Scientist: The target is a YolD-like family protein from Flavobacteriales: MKTTTLAGTPTLIQKEDIPNLRFPKEPLQRSKDEQSILRKTLRDSMVLGNIHHRKIRIVFQDEEGIKEVRTTIWAADDRFIVLKKGVSIPVDRVVEITF

The starting binder is a nanobody: QVQLVESGGGLVQPGGSLRLSCAASGFAFDSPDVIFSGWFRQAPGQGLEAVAAIFNRDRSIWYADSVKGRFTISRDNSKNTLYLQMNSLRAEDTAVYYCAAVYEIYDEEEELEMYWGQGTLVTVSS

Here is the predicted structure of the unmutated complex.
Amino acid sequence: MKTTTLAGTPTLIQKEDIPNLRFPKEPLQRSKDEQSILRKTLRDSMVLGNIHHRKIRIVFQDEEGIKEVRTTIWAADDRFIVLKKGVSIPVDRVVEITF
Amino acid sequence: QVQLVESGGGLVQPGGSLRLSCAASGFAFDSPDVIFSGWFRQAPGQGLEAVAAIFNRDRSIWYADSVKGRFTISRDNSKNTLYLQMNSLRAEDTAVYYCAAVYEIYDEEEELEMYWGQGTLVTVSS
Repeated sequence: MKTTTLAGTPTLIQKEDIPNLRFPKEPLQRSKDEQSILRKTLRDSMVLGNIHHRKIRIVFQDEEGIKEVRTTIWAADDRFIVLKKGVSIPVDRVVEITF
Repeated sequence: QVQLVESGGGLVQPGGSLRLSCAASGFAFDSPDVIFSGWFRQAPGQGLEAVAAIFNRDRSIWYADSVKGRFTISRDNSKNTLYLQMNSLRAEDTAVYYCAAVYEIYDEEEELEMYWGQGTLVTVSS
């Protein structure tokens, strides 16, 4: 088996590449506290994106591994994060959001 | 209570046209509390995609590159209804189309919420 991926480092991609990704249906594990923090963070991110036009860093996991994008969030609910340019990431595959 | 109800979906041949409507109740699309309203779609086996939106703050309109020149979003404030005129339809436009709005919650000016309709199916097929 050959690998070219360094352990523990998210792969930076462009948001335009997200539609080519495949996401497992099983959710990443979170505590109730982590889920509550994520919901608040998503609401704050919508304000930053829509009102202040600021990019955020989203780390997520698809079937291949851990990836990140840097972009603005337009909308989010319990299931999906919709980014600038209209592409989406499943909320249950999100690892981390930082400003 | 906030509701968004879509209509106008159906089966259409490639090159054809449809107009989708979204009637809102419980809020006004032209309210200063609405950040944007728009249309999203989800094709079978795919994730959710934004199609078109109207941003209330600066009145700008956004379209996905895949629909520019073919789709037109509009709004009739007197009927509190959002529209999507879809022309030159292609097979890849087949999806469930959702109306949505991002709305400021009155108790905190920087708290937002998103509301969705039930969706309307558009099938583009020979």

Numbering each chain sequentially, with no antibody scheme, where do they meet?

Colleague: Across a helix and neighbouring strands of the target. The binder's CDR3 loop lies against target helix residues R43, M46 and V47 and reaches target strand residue A75. CDR1 meets target N50, and both CDR1 and CDR2 touch target W74. The framework covers target F80 and V82 and hydrogen-bonds to target G86 and S88. All structures and binding outcomes here are computed, not measured.

Scientist: In the first round, does the binder swap M114→W give better affinity?

Colleague: No, predicted affinity is far poorer. M114 in CDR3 rests against target A75, and with the bulkier tryptophan no reliable binding pose emerges to show why. The starting design remains the current lead.

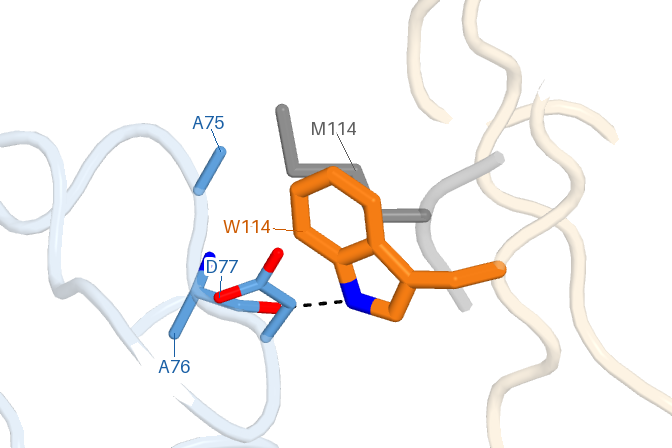
M114→W near target A75, A76 and D77, with the old side chain gray, the new one orange and target residues blue. Only one of the repeated predictions is pictured each time, with dashes for its possible hydrogen bonds; the discussion ignores those that don't recur across predictions.

Scientist: F36→H + M114→W: good idea or bad idea?

Colleague: Good idea; predicted affinity rises sharply, making this the current lead. In CDR1, F36 only lay against target N50 and W74. Histidine keeps the W74 contact, and its ring nitrogens allow hydrogen bonds to N50 and the W74 backbone. Binder W114 now spans target A75, A76, D77, F80 and V82, while binder V102 gains target A75 and binder W116 gains target R79 and F80. Since tryptophan alone fared badly, histidine probably anchors an arrangement in which the large ring fits.

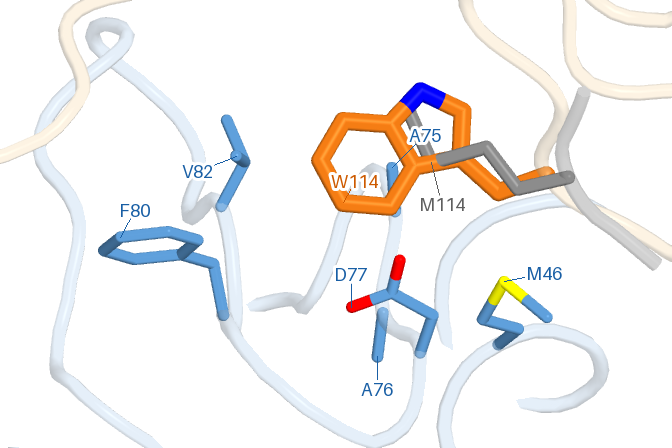
M114→W among target M46, A75, A76, D77, F80 and V82.

Scientist: Does I35→W + L112→S strengthen the hold?

Colleague: No, modelled binding gets much weaker. Binder I35 touched target N50, and binder L112 covered target M46, V47 and N50. The variant has no dependable pose. Crowding at 35 or lost hydrophobic packing at 112 could be responsible.

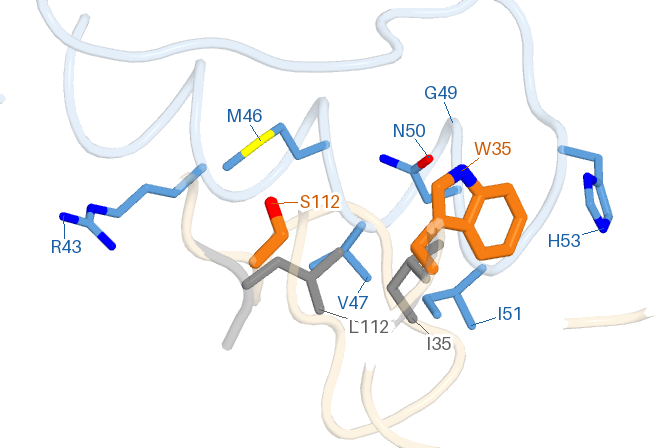
I35→W + L112→S laid onto the earlier pose, near target M46, V47 and N50.

Scientist: Would you keep R57→E + E111→V or drop it?

Colleague: Drop it; predicted binding suffers badly. R57 in CDR2 hydrogen-bonded to target H53, and E111 in CDR3 formed a salt bridge with target R43. One charge is reversed and the other removed, and no clear complex emerges. Either could matter.

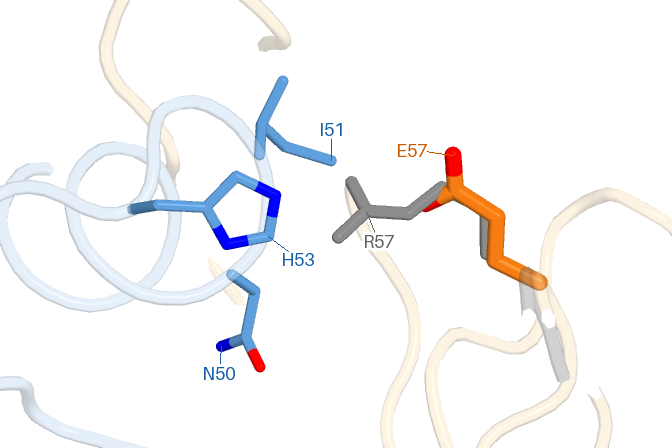
R57→E laid onto the earlier pose, near target N50, I51 and H53.

Scientist: Is I35→Q + W114→I something I'd regret ordering?

Colleague: Probably; computed binding gets far worse, with no settled pose. Glutamine puts a polar group where isoleucine met target N50. At 114, a short, branched isoleucine probably cannot cover the strand surface as tryptophan does, though the two effects can't be separated.

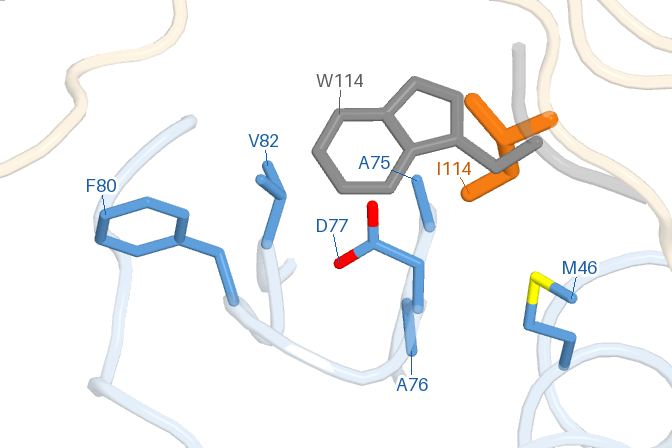
W114→I laid onto the earlier pose, near target A75, F80 and V82.

Scientist: Does E111→W + W114→Y beat the current lead's affinity?

Colleague: No, expected affinity is far poorer, and the binder's placement is uncertain. Position 111 loses the charge that paired with target R43. Tyrosine keeps 114 aromatic, but offers a smaller, hydroxyl-tipped ring to the largely hydrophobic patch around target F80.

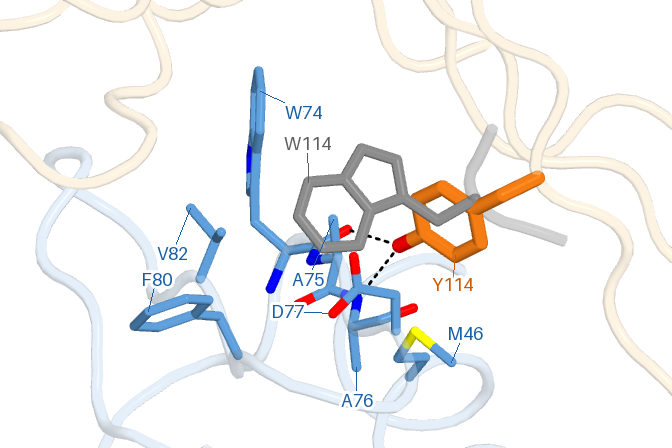
W114→Y near target A75, D77, F80 and V82.

Scientist: E113→R + W114→L: good or bad for binding?

Colleague: Bad; predicted binding drops. Binder E113 only grazed target R43 and M46, whereas arginine lies against R43, bringing like charges together. Leucine at 114 retains target A75, A76 and D77 but misses F80 and V82. Repulsion and lost coverage may both contribute.

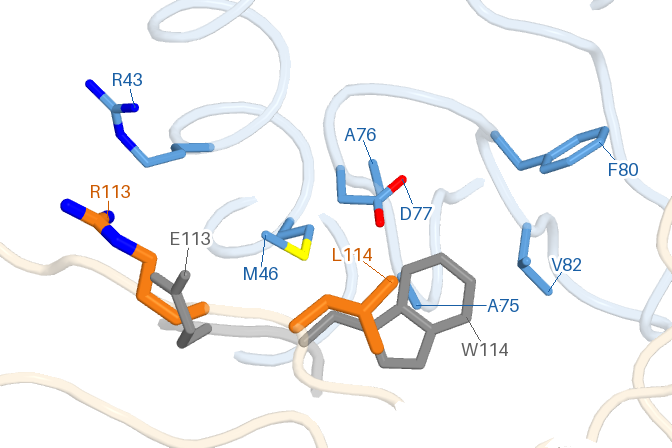
E113→R + W114→L with target R43, M46, A75, F80 and V82.

Scientist: Does I35→M + L112→F tighten the grip?

Colleague: No, it is predicted to loosen greatly, leaving no trustworthy pose. Binder I35 sat against target N50, and binder L112 against target M46, V47 and N50. Both replacements are hydrophobic, which suggests that shape also matters along this helix.

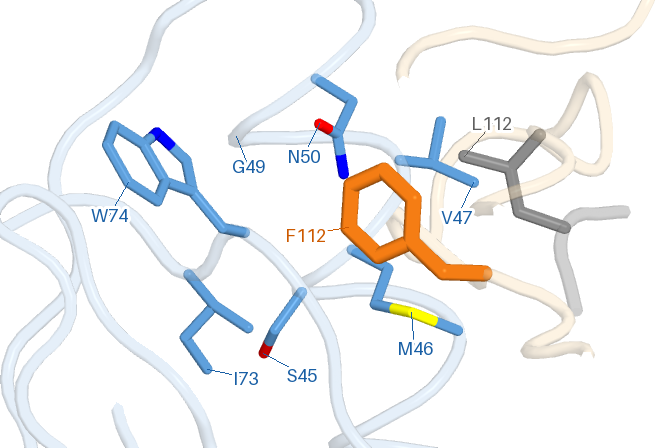
L112→F laid onto the earlier pose, near target M46, V47 and N50.

Scientist: Keep or drop W62→Y + W114→L?

Colleague: Drop it; modelled binding suffers. In CDR2, tyrosine keeps tryptophan's contacts with target W74 and K85 and adds a hydrogen bond to the K85 backbone, but loses target G86. Leucine at 114 reaches only target A75 and D77, and binder W116 leaves target F80. The new bond apparently doesn't repay the lost packing.

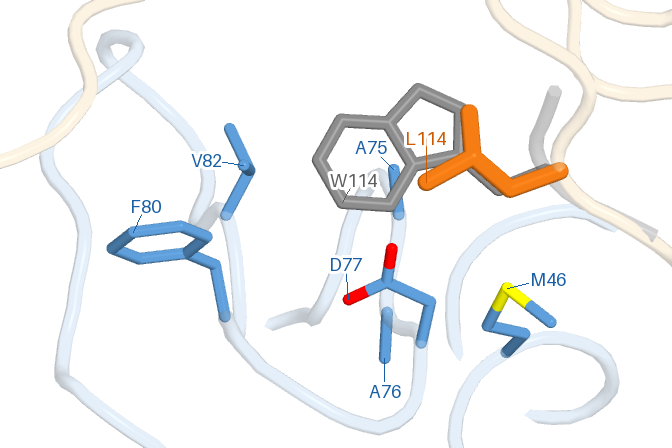
W114→L near target A75, D77, F80 and V82.

Scientist: Would I regret H36→N + E111→Y?

Colleague: Probably; predicted binding is far worse, without a convincing pose. Asparagine can hydrogen-bond, but may not bridge target N50 and W74 as the histidine ring did. Tyrosine also removes the salt bridge to target R43, so neither swap can be singled out.

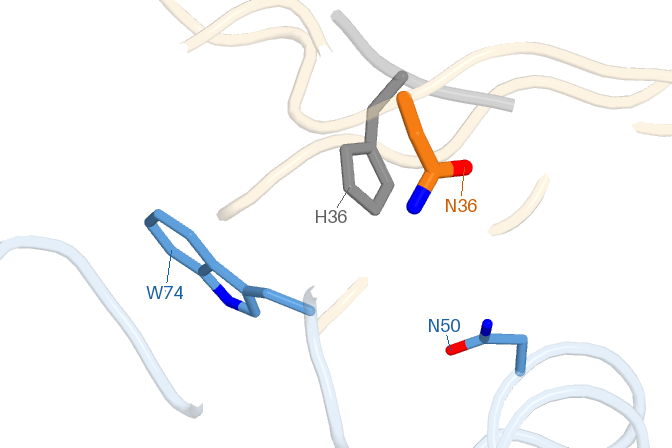
H36→N beside target N50 and W74.

Scientist: Does H36→T + E110→L improve affinity?

Colleague: No, computed affinity is much poorer, and the pose is unresolved. Threonine is probably too short to reproduce histidine's hydrogen bonds. Leucine might seem to suit target V47, which binder E110 touched, but its own effect is hidden in this pair.

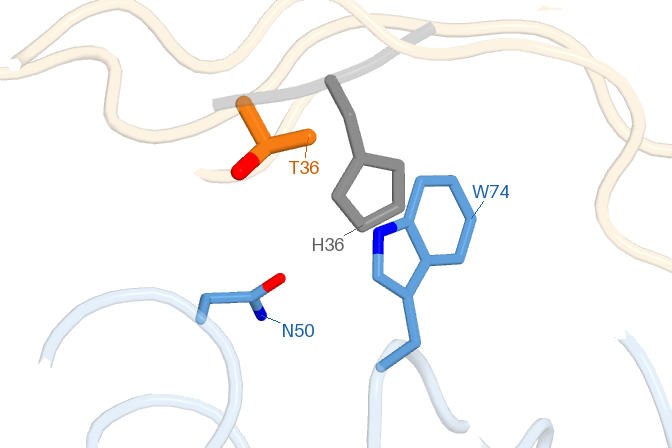
H36→T beside target N50 and W74.

Scientist: Is E113→K alone a good idea?

Colleague: Bad idea; predicted binding falls steeply, with no reliable pose. The glutamate only brushed target R43 and M46, but charges act at a distance. As in the arginine round, a positive side chain near target R43 seems unwelcome.

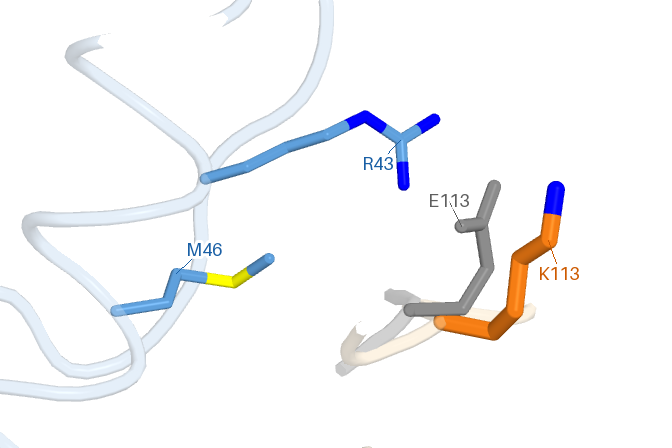
E113→K laid onto the earlier pose, near target R43 and M46.

Scientist: Does R57→Y strengthen binding?

Colleague: No, modelled binding gets far weaker, and the binder can't be placed with confidence. Arginine hydrogen-bonded to target H53. Its reach or charge may be needed there, which would also fit the glutamate variant.

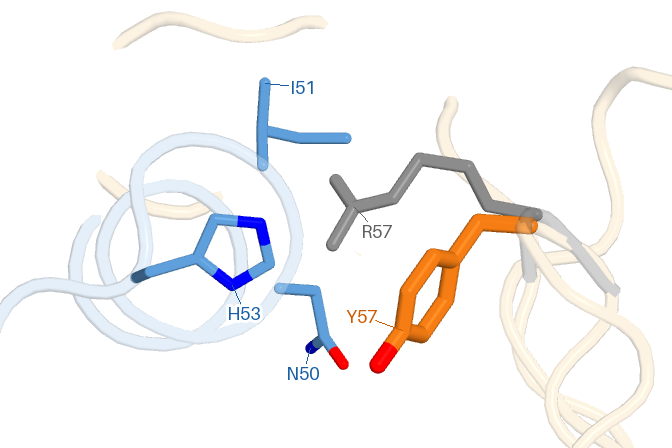
R57→Y laid onto the earlier pose, near target N50, I51 and H53.

Scientist: Would you keep E110→Q?

Colleague: Keep it; predicted binding improves, and it joins the current lead. Glutamate rested on target V47, while glutamine lightly touches target V47, I51 and H52. A neutral side chain of similar size may sit more comfortably beside this hydrophobic stretch, though such faint contacts are thin evidence.

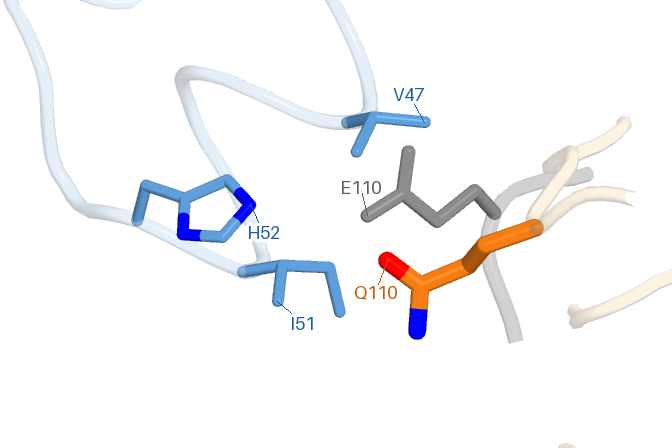
E110→Q near target V47, I51 and H52.

Scientist: Would I regret ordering Q110→G?

Colleague: Probably; expected binding gets far worse, with no clear pose. Glycine removes the side chain that skimmed target V47, I51 and H52. It also frees the backbone, which may unsettle CDR3.

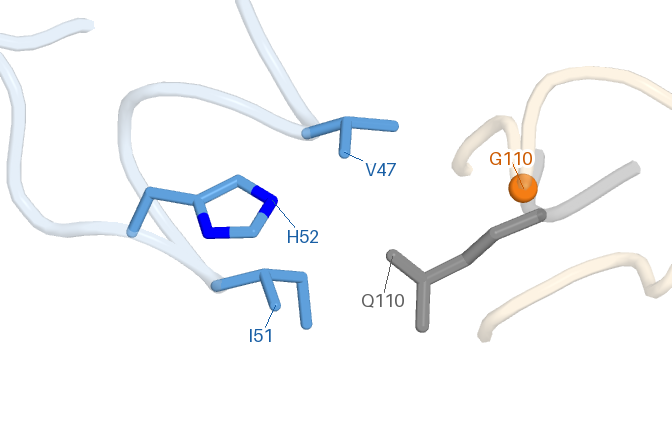
Q110→G laid onto the earlier pose, near target V47, I51 and H52.

Scientist: Does W114→L by itself give better affinity?

Colleague: No, predicted affinity is poorer. Leucine holds target A75, A76 and D77 but gives up F80 and V82, and binder W116 also loses target F80. This round isolates the swap, suggesting that tryptophan's breadth both covers the strands and supports a neighbour's contact.

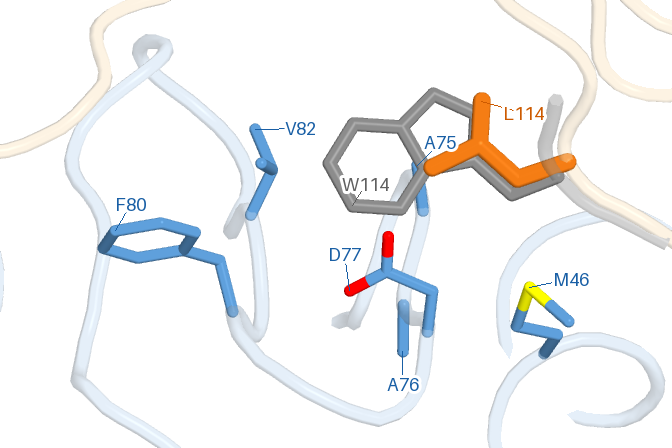
W114→L among target A75, A76, D77, F80 and V82.

Scientist: F55→N: good idea or bad?

Colleague: Bad idea; computed binding drops heavily, and no firm pose remains. F55 in CDR2 lay against target W74, and a small polar amide is probably a poor substitute for that aromatic contact.

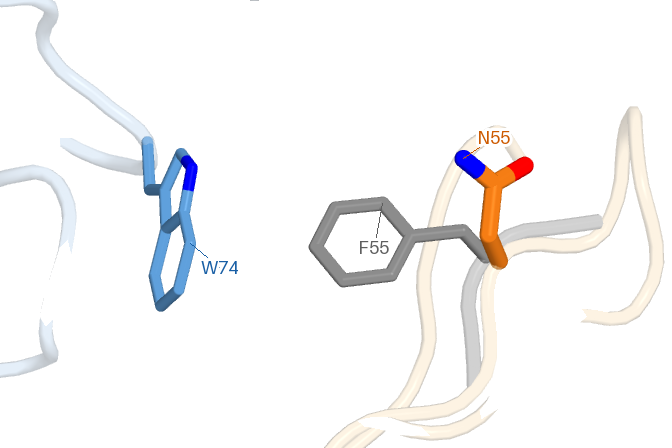
F55→N laid onto the earlier pose, beside target W74.

Scientist: Does Y103→I + E104→L strengthen the hold?

Colleague: Yes, it strengthens predicted binding, and both swaps enter the current lead. Neither CDR3 position makes lasting contact with the target before or after, so contacts don't explain the gain. An effect on loop shape is possible, from either swap or both.

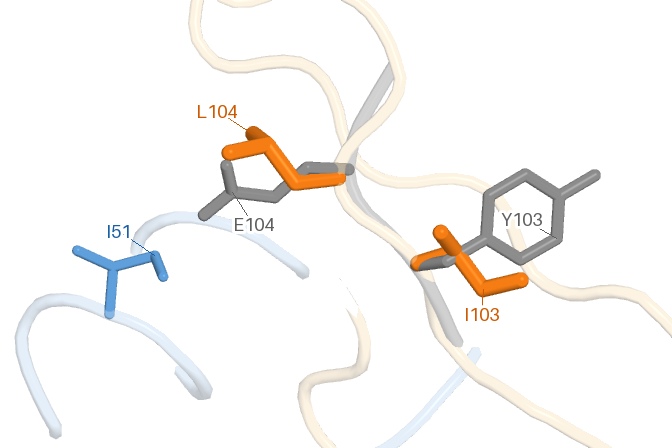
Y103→I + E104→L, with target I51.

Scientist: Would you keep L112→T or drop it?

Colleague: Drop it; predicted binding suffers greatly. Leucine nestled against target M46, V47 and N50, whereas the shorter, polar threonine merely grazes target R43, M46 and V47. Binder W114 also loses target F80. Alongside the serine and phenylalanine variants, this suggests that both leucine's shape and its hydrophobicity count.

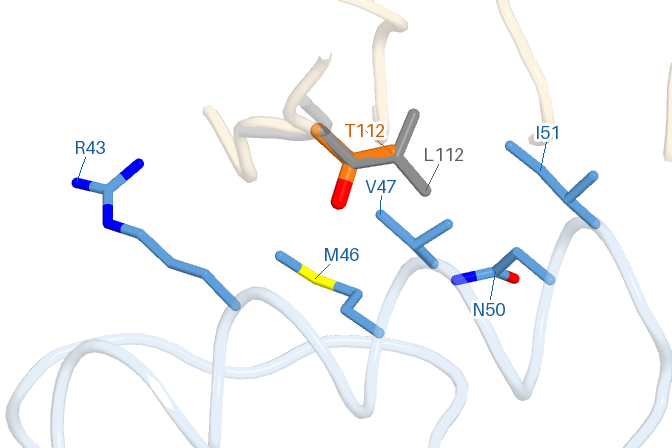
L112→T near target R43, M46, V47 and N50.

Scientist: Which design comes out best overall?

Colleague: The one carrying F36→H + Y103→I + E104→L + E110→Q + M114→W, predicted to bind far better than the start, with a confidently modelled interface: QVQLVESGGGLVQPGGSLRLSCAASGFAFDSPDVIHSGWFRQAPGQGLEAVAAIFNRDRSIWYADSVKGRFTISRDNSKNTLYLQMNSLRAEDTAVYYCAAVILIYDEEQELEWYWGQGTLVTVSS

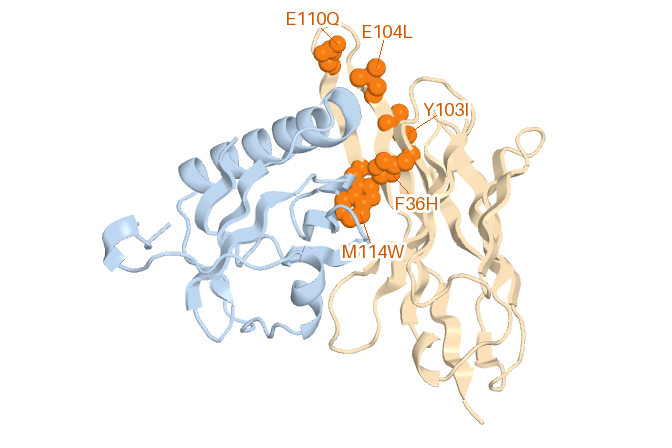
The whole final complex, with the target pale blue, the binder pale orange and side chains that differ from the start as orange spheres.

Scientist: So what does this target want from a binder?

Colleague: The predictions favor histidine at 36, hydrogen-bonding to target N50 and the W74 backbone, together with tryptophan at 114 spread over target A75, A76, D77, F80 and V82. They also favor leucine at 112 against the target helix and phenylalanine at 55 against target W74. Binder W62 adds packing there, while framework L48 and A50 make backbone hydrogen bonds to target S88 and G86, and framework W116 meets target D77, R79 and F80. Those framework positions were never varied.

Around that core, the predictions favor arginine at 57, neutral glutamine at 110, and the isoleucine and leucine pair at 103 and 104. Acidic side chains seem to suit target R43, whose salt bridge comes from binder E111 in earlier designs and binder E113 in the final one.

They argue against positive charge at 113, glycine at 110, small polar residues at 55 or 112, shrinking W114, and introducing that tryptophan while 36 is still phenylalanine.